The target is Immunity protein 22 from Clostridiaceae: MNTKRIYEFLEKQGLDEIDEIEYKEKIAVFNFVYTFDEAEIEAAKAYANDNYEDKGEDVWYDEYFLPYLVDIAVDNVKDIVEDLAEEFDLNFDFVTYELDRNFFEQCEFVLVVSDKDVQFDIDKVLDDLEL

The starting nanobody, numbered sequentially along its chain, is: EVQLVESGGGLVQTGDSLRLSCAASGSPNALRRAAWFRQAPGKQRELVARVTGLGKTYYADFAKVRFTISRDTAKQTVYLQMSSLRPEDTAVYYCAVEGIYGTYWGQGTQVTVSS

The two are predicted to dock like this:
């Protein structure tokens, strides 16, 4: 597994603040953010406005706005990582941190990849690294 | 298991500065997503500041000018430097580590700002 080439692939796809976290020889861990553009933010606002039925600010954020943004980020990162895994012949799994109404411009991810013949449990990796 | 111990709280006067410290046990990675929260009497706990793995910082509006979060990885410590303190800043201040599965909290340190 060539972690430098994996890093460069992720960077080329527009993911930001990419950091490799040391773990094990055949299992690599990456921390990065997906940064929303203005159109994505405006779409999430429009979605929340159309659906929250005037049920208050907490419903607007927690049930509509933030989940919409998280879905965008997860869908886009999944597409990128599936392409990565196919190109480099890897197993992968990833998770996201909770998105906050006060700091929603970026969604933060942890990606775990391994050589195809190596299995891992992302929950164990996260626990071992205290992420 | 991450354990967090805050220190540096106390009674100060309006306009004073105060530095809170939070010592963390465990892996150096434990502090990648660290934060300070505060809770005034009768209010909900609110975010003050957050620092990410690459050192990017985020602040609540009330803290943006007057408070600074920082991290010393070698000491496994997160700091909150507070300046120009006001009576409204009176609260219990909590250190937190925001993991994937949930937040680990310190016990809190009382900050009281007298006029």
């Amino acid at each position: 597994m060539n972690t430098k080439r994996i890093y460069e692939f992720l960077e080329k796809q527009g993911l930001d603040e990419i950091d490799e976290i040391e773990y094990k020889e055949k299992i690599a861990v990456f921390n990065f953010v997906y940064t929303f553009d203005e159109a994505e933010i405006e779409a999430a606002k429009a979605y929340a406005n159309d659906n929250y039925e005037d049920k208050g600010e907490d419903v607007w954020y927690d049930e509509y706005f933030l989940p919409y943004l998280v879905d965008i980020a997860v869908d886009n990162v999944k597409d990128i990582v599936e392409d990565l895994a196919e190109e480099f012949d890897l197993n992968f799994d990833f998770v996201t941190y909770e998105l906050d109404r006060n700091f929603f411009e970026q969604c933060e991810f942890v990606l775990v990849v391994s050589d195809k013949d190596v299995q891992f449990d992302i929950d164990k990796v996260l626990d071992d690294l205290e992420l | 298991e991450v354990q967090l111990v805050e220190s540096g709280g106390g009674l100060v006067q309006t306009g004073d500065s105060l530095r809170l410290s939070c010592a963390a046990s465990g892996s150096p990675n434990a502090l990648r997503r660290a934060a300070w929260f505060r809770q005034a009497p009768g209010k909900q706990r609110e975010l003050v500041a957050r620092v990410t793995g690459l050192g990017k910082t985020y602040y609540a509006d009330f803290a943006k000018v007057r408070f600074t979060i920082s991290r010393d990885t070698a000491k496994q410590t997160v700091y909150l430097q507070m300046s120009s303190l006001r009576p409204e800043d009176t609260a219990v201040y909590y250190c937190a580590v925001e993991g994937i599965y949930g937040t680990y909290w310190g016990q809190g340190t009382q900050v009281t700002v007298s006029s």

Every structure and outcome here is a computed prediction, and none comes from measurement.

The first variant is S27->E, in CDR1, where the serine lies against target E130 and makes a backbone hydrogen bond to it. The substitution is worth a look because it is predicted to impair binding severely. The binder can no longer be placed reliably, perhaps because the new carboxylate repels E130. The starting design remains the incumbent, the best so far and the basis for the next variant.

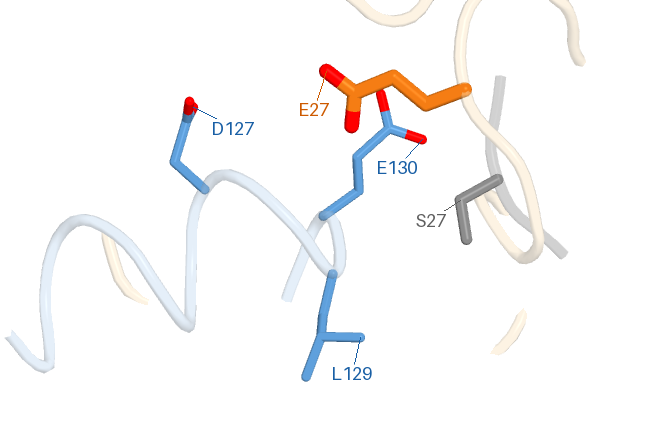
S27->E overlaid on the earlier pose near target D127, L129 and E130, with the old side chain gray, the new one orange and target residues blue. Here and below, any dashes link polar atoms that lie close in one sampled model; the discussion ignores those that don't recur across predictions.

Y58->L replaces a CDR2 tyrosine that rests on target F103 and hydrogen-bonds to target Q106. Predicted binding is on par with the incumbent, which stays. Leucine keeps the F103 contact without the hydrogen bond, and binder K56 loses its salt bridge to target E17. The tyrosine appears dispensable.

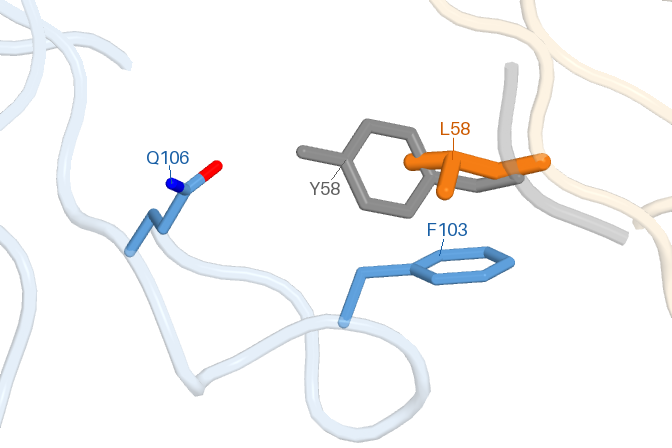
Y58->L beside target F103 and Q106.

Y58->K puts a positive charge in place of the same tyrosine. This variant is expected to bind far less strongly than the incumbent. No trustworthy pose emerges, so contacts cannot explain the loss.

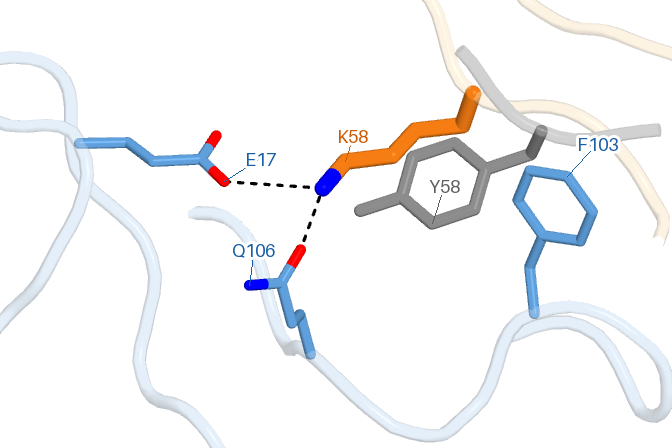
Y58->K with target E17, F103 and Q106.

Y58->E brings the opposite charge to this spot beside target F103 and Q106. The variant shows better predicted binding and becomes the incumbent. Glutamate still touches F103, while binder L54 leaves target D19 for target N31, F32 and E108. The gain may come from this resettling of CDR2, since glutamate forms no salt bridge of its own.

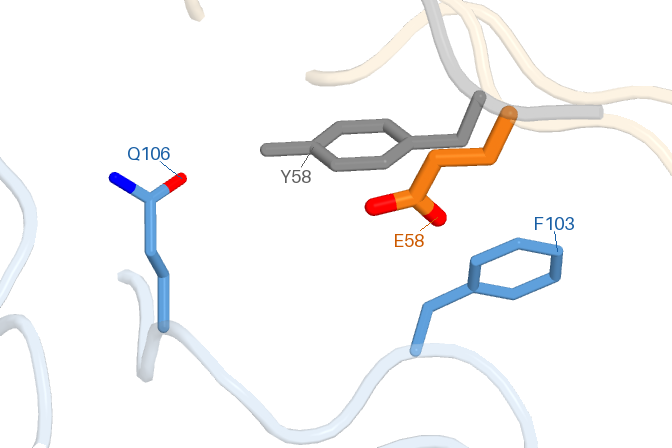
Y58->E beside target F103 and Q106.

K56->S shortens the CDR2 lysine that forms a salt bridge with target E17. With this substitution, the modelled association seems to deteriorate. Serine finds no lasting partner, binder E58 ends up near the like charge of target D100, and framework L47 loses target F103. The lysine probably both anchors the loop and offsets nearby negative charge.

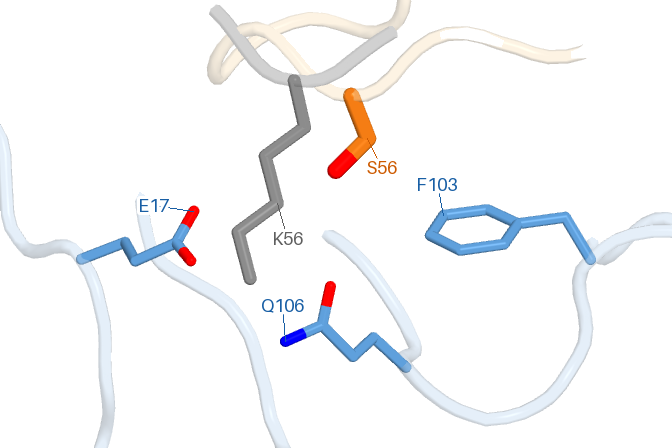
K56->S with target E17, F103 and Q106.

R32->K alters a CDR1 arginine that forms a salt bridge with target D19, leans on target I21 and hydrogen-bonds to target N31. The predicted consequence is greatly weakened binding, with no dependable pose. Charge alone seems insufficient, as lysine lacks the broad guanidinium group that lets arginine engage several partners at once.

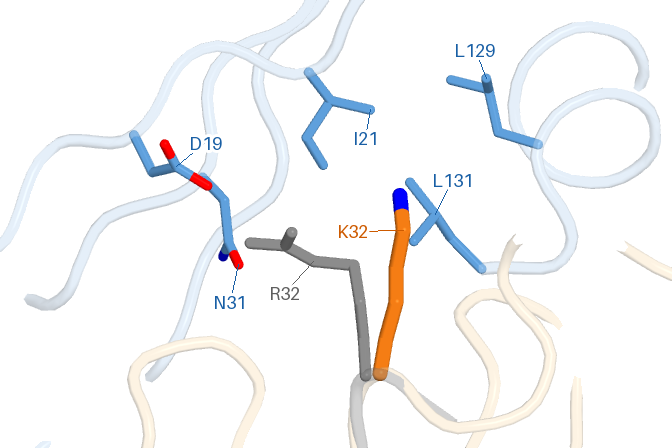
R32->K overlaid on the earlier pose, with target D19, I21, N31, L129 and L131.

R33->D reverses the charge of the next CDR1 arginine, which contacts target Y97 and pairs with target E108. It deserves attention because it is computed to impair binding severely. The complex has no convincing arrangement, plausibly because a salt bridge has given way to repulsion.

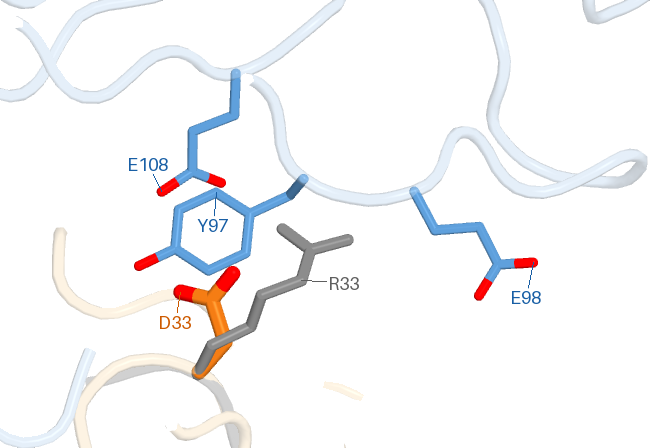
R33->D overlaid on the earlier pose, with target Y97, E98 and E108.

R32->M offers a long, neutral side chain in place of the arginine that meets target D19, I21 and N31. The binder is predicted to be far looser than the incumbent, and its placement becomes uncertain. Methionine could supply hydrophobic contact, but presumably cannot replace the polar bonds.

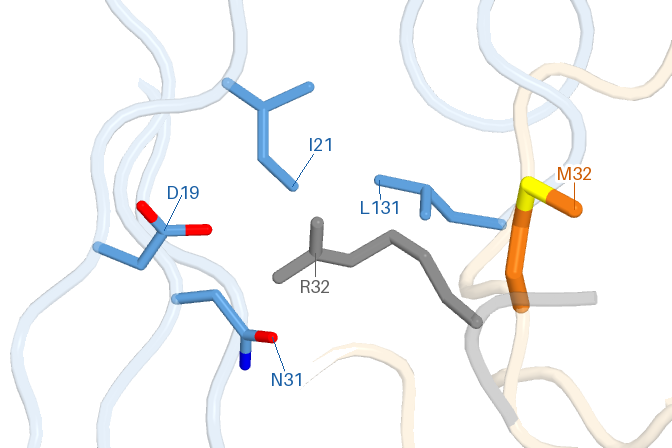
R32->M overlaid on the earlier pose, with target D19, I21, N31 and L131.

G26->S adds a side chain to a CDR1 glycine that only grazes target E130. The variant is expected to bind about as strongly as the incumbent and is not kept. Serine hydrogen-bonds to E130, but binder S27 and N29 lose their bonds to the backbone of target L129, so gains and losses may cancel.

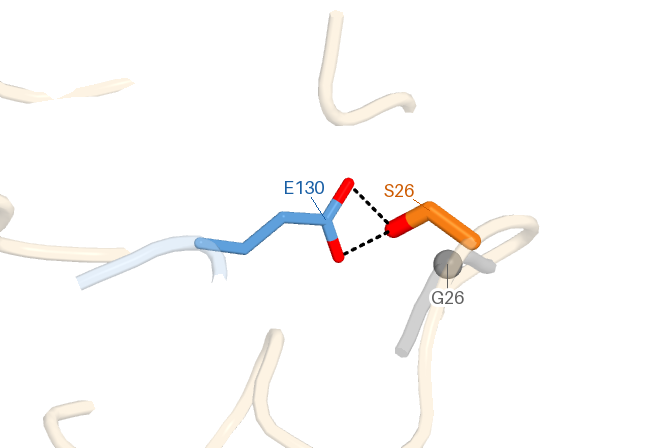
G26->S beside target E130.

L54->V trims the CDR2 leucine lying against target E17, N31, F32, V33 and E108. The variant shows better computed binding and takes over as incumbent. Valine retains all these partners except E108, and binder R32 gains packing against target N31 and L131. A more compact hydrophobic group may let the neighbouring loop settle closer.

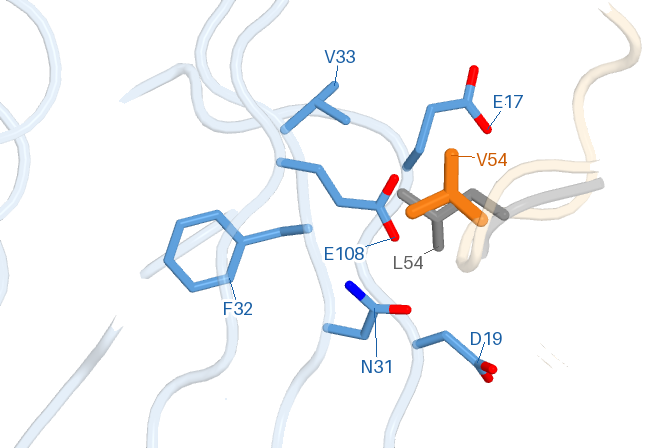
L54->V among target E17, D19, N31, F32, V33 and E108.

A30->V enlarges a CDR1 alanine in marginal contact with target E130. With this substitution, the predicted association seems to hold, and the incumbent stays. Valine now presses against E130 and binder S27 gains a hydrogen bond to it, but binder V2 and S27 stop packing there. This looks like an even exchange of contacts.

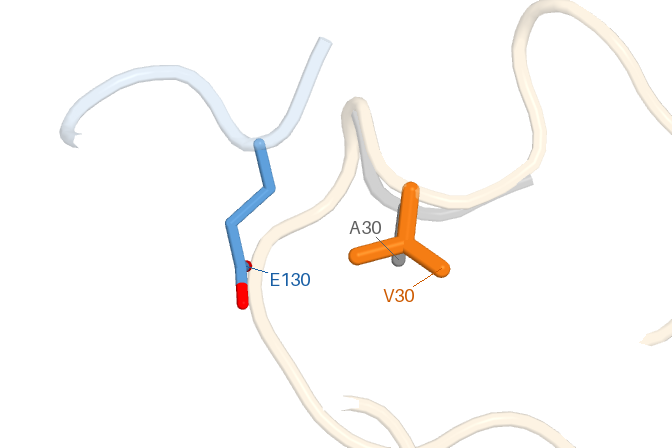
A30->V beside target E130.

G99->K places a long, positive side chain in CDR3, where glycine only brushes target Y97 and L131. The predicted consequence is strengthened binding, and the substitution is carried forward. Lysine lies along target E130 and L131 and forms a salt bridge with E130, which also gains a hydrogen bond from binder S27. Pairing with that acidic side chain is the likely benefit.

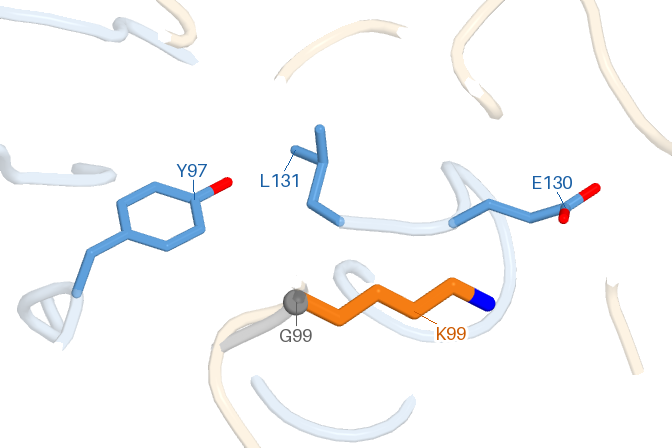
G99->K with target Y97, E130 and L131.

R32->E reverses the charge of the CDR1 arginine that engages target D19, I21 and N31. It is worth noting because it is predicted to impair binding. Glutamate gives up those partners and touches target L131 instead, again suggesting that arginine's particular bonds matter. The drop is smaller than with lysine or methionine, but the incumbent has changed, so this does not show that glutamate is the better substitute.

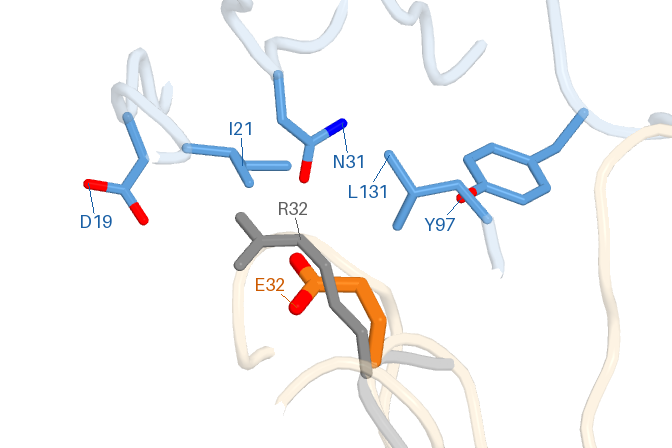
R32->E with target D19, I21, N31, Y97 and L131.

N29->Y introduces a ring in CDR1, where asparagine lightly touches target I21, L129, E130 and L131. Modelled binding is level with the incumbent, which is retained. Tyrosine rests on L129 and E130, but binder S27 loses its hydrogen bonds to E130, possibly offsetting the added packing.

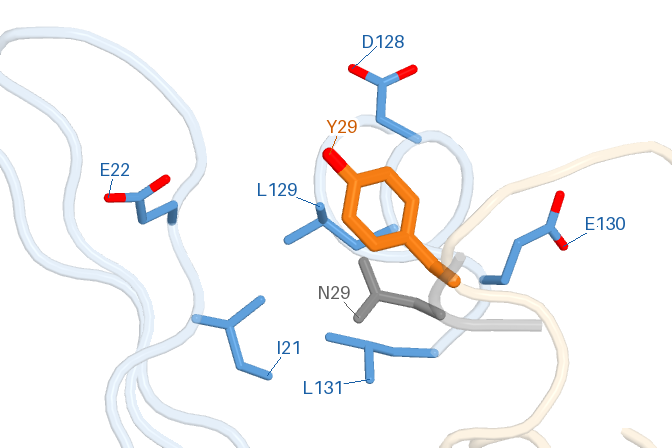
N29->Y with target I21, E22, D128, L129, E130 and L131.

V54->T swaps a methyl for a hydroxyl on the CDR2 valine that contacts target E17, N31, F32 and V33. The variant is expected to bind about as strongly as the incumbent, so valine stays. Threonine gains a hydrogen bond to E17 and loses V33. A small, branched shape may matter more here than strict hydrophobicity.

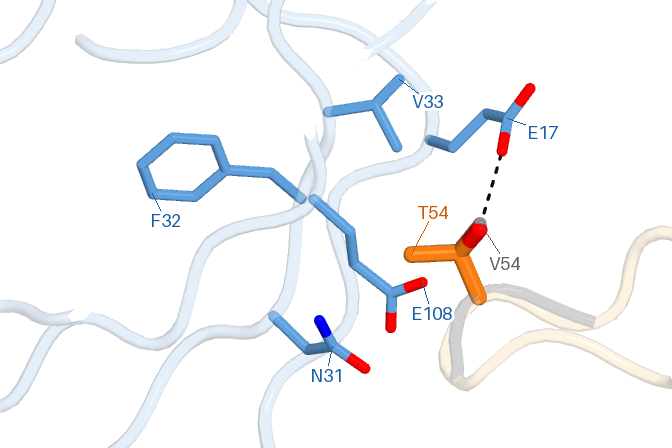
V54->T among target E17, N31, F32, V33 and E108.

T52->S removes a methyl from a CDR2 threonine that scarcely reaches target E108. The variant shows poorer predicted binding. Serine makes the same faint contact, so the interface offers no explanation, though threonine might help maintain the loop's shape.

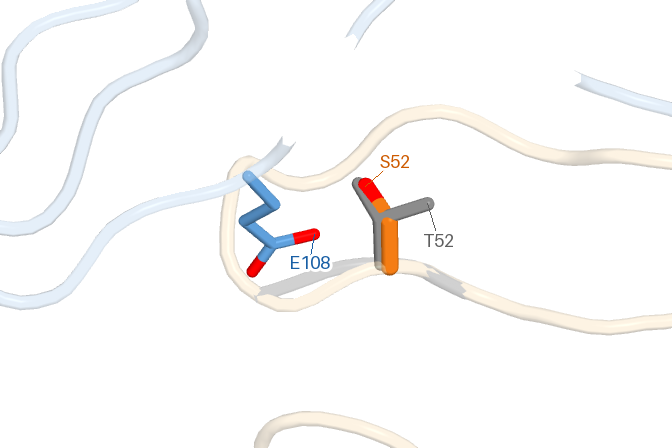
T52->S near target E108.

E98->V removes a charge from the binder's CDR3, where glutamate just skims target Y97. With this substitution, the computed association seems to deteriorate. Valine makes only glancing contact with target Y97 and L131, and binder S27 loses a hydrogen bond to target E130. The effect may be indirect, through the positioning of the loops.

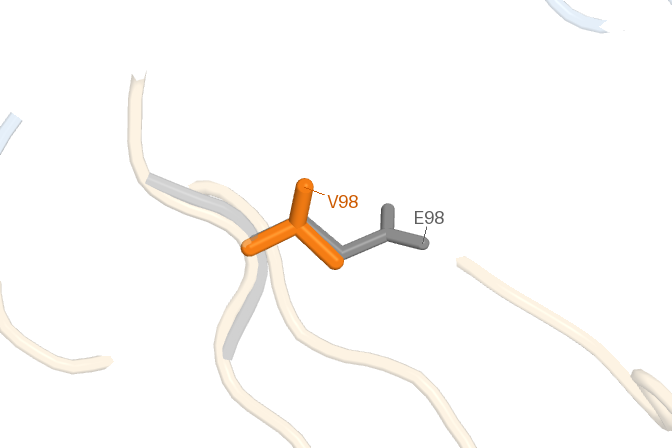
E98->V in the binder, with no target residue near enough to be drawn.

The best design overall is Y58->E/L54->V/G99->K, which has a confidently modelled interface and is predicted to bind far better than the start: EVQLVESGGGLVQTGDSLRLSCAASGSPNALRRAAWFRQAPGKQRELVARVTGVGKTEYADFAKVRFTISRDTAKQTVYLQMSSLRPEDTAVYYCAVEKIYGTYWGQGTQVTVSS

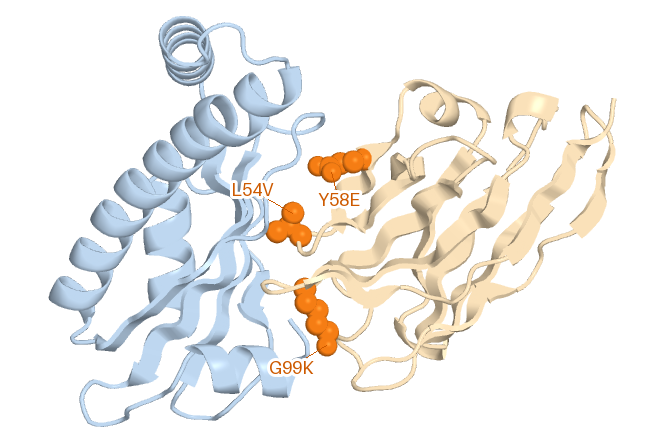
The final complex, with the target pale blue, the binder pale orange and the side chains of Y58->E/L54->V/G99->K as orange spheres.

The predictions favor a binder that meets this target's acidic residues with well-placed positive ones. Binder R32, R33, R50, K56 and K99 pair with target D19, E108, D100, E17 and E130, respectively. Position 32 prefers arginine to every alternative tried, including lysine. Positive charge is not welcome everywhere, however: at binder position 58, beside target F103, glutamate does best and lysine much the worst.

Around these charge pairs, the models favor a compact, branched valine or threonine at binder position 54, against target E17, N31 and F32. Binder I100 covers target V95, T96, Y97 and L126 and bonds backbone to backbone with target L131, while binder Y101 meets target D123 and L126, and framework L47 rests on target F103. These binder residues, like R50, are never varied, so their importance is inferred from contacts alone.

The predictions argue against an acidic residue at binder position 27, 32 or 33, and against shortening K56 to serine. They also favor keeping binder T52 and E98, despite how little of the target these touch. Extra bulk at binder positions 26, 29 and 30 is tolerated, but it trades one contact for another with no expected gain in binding.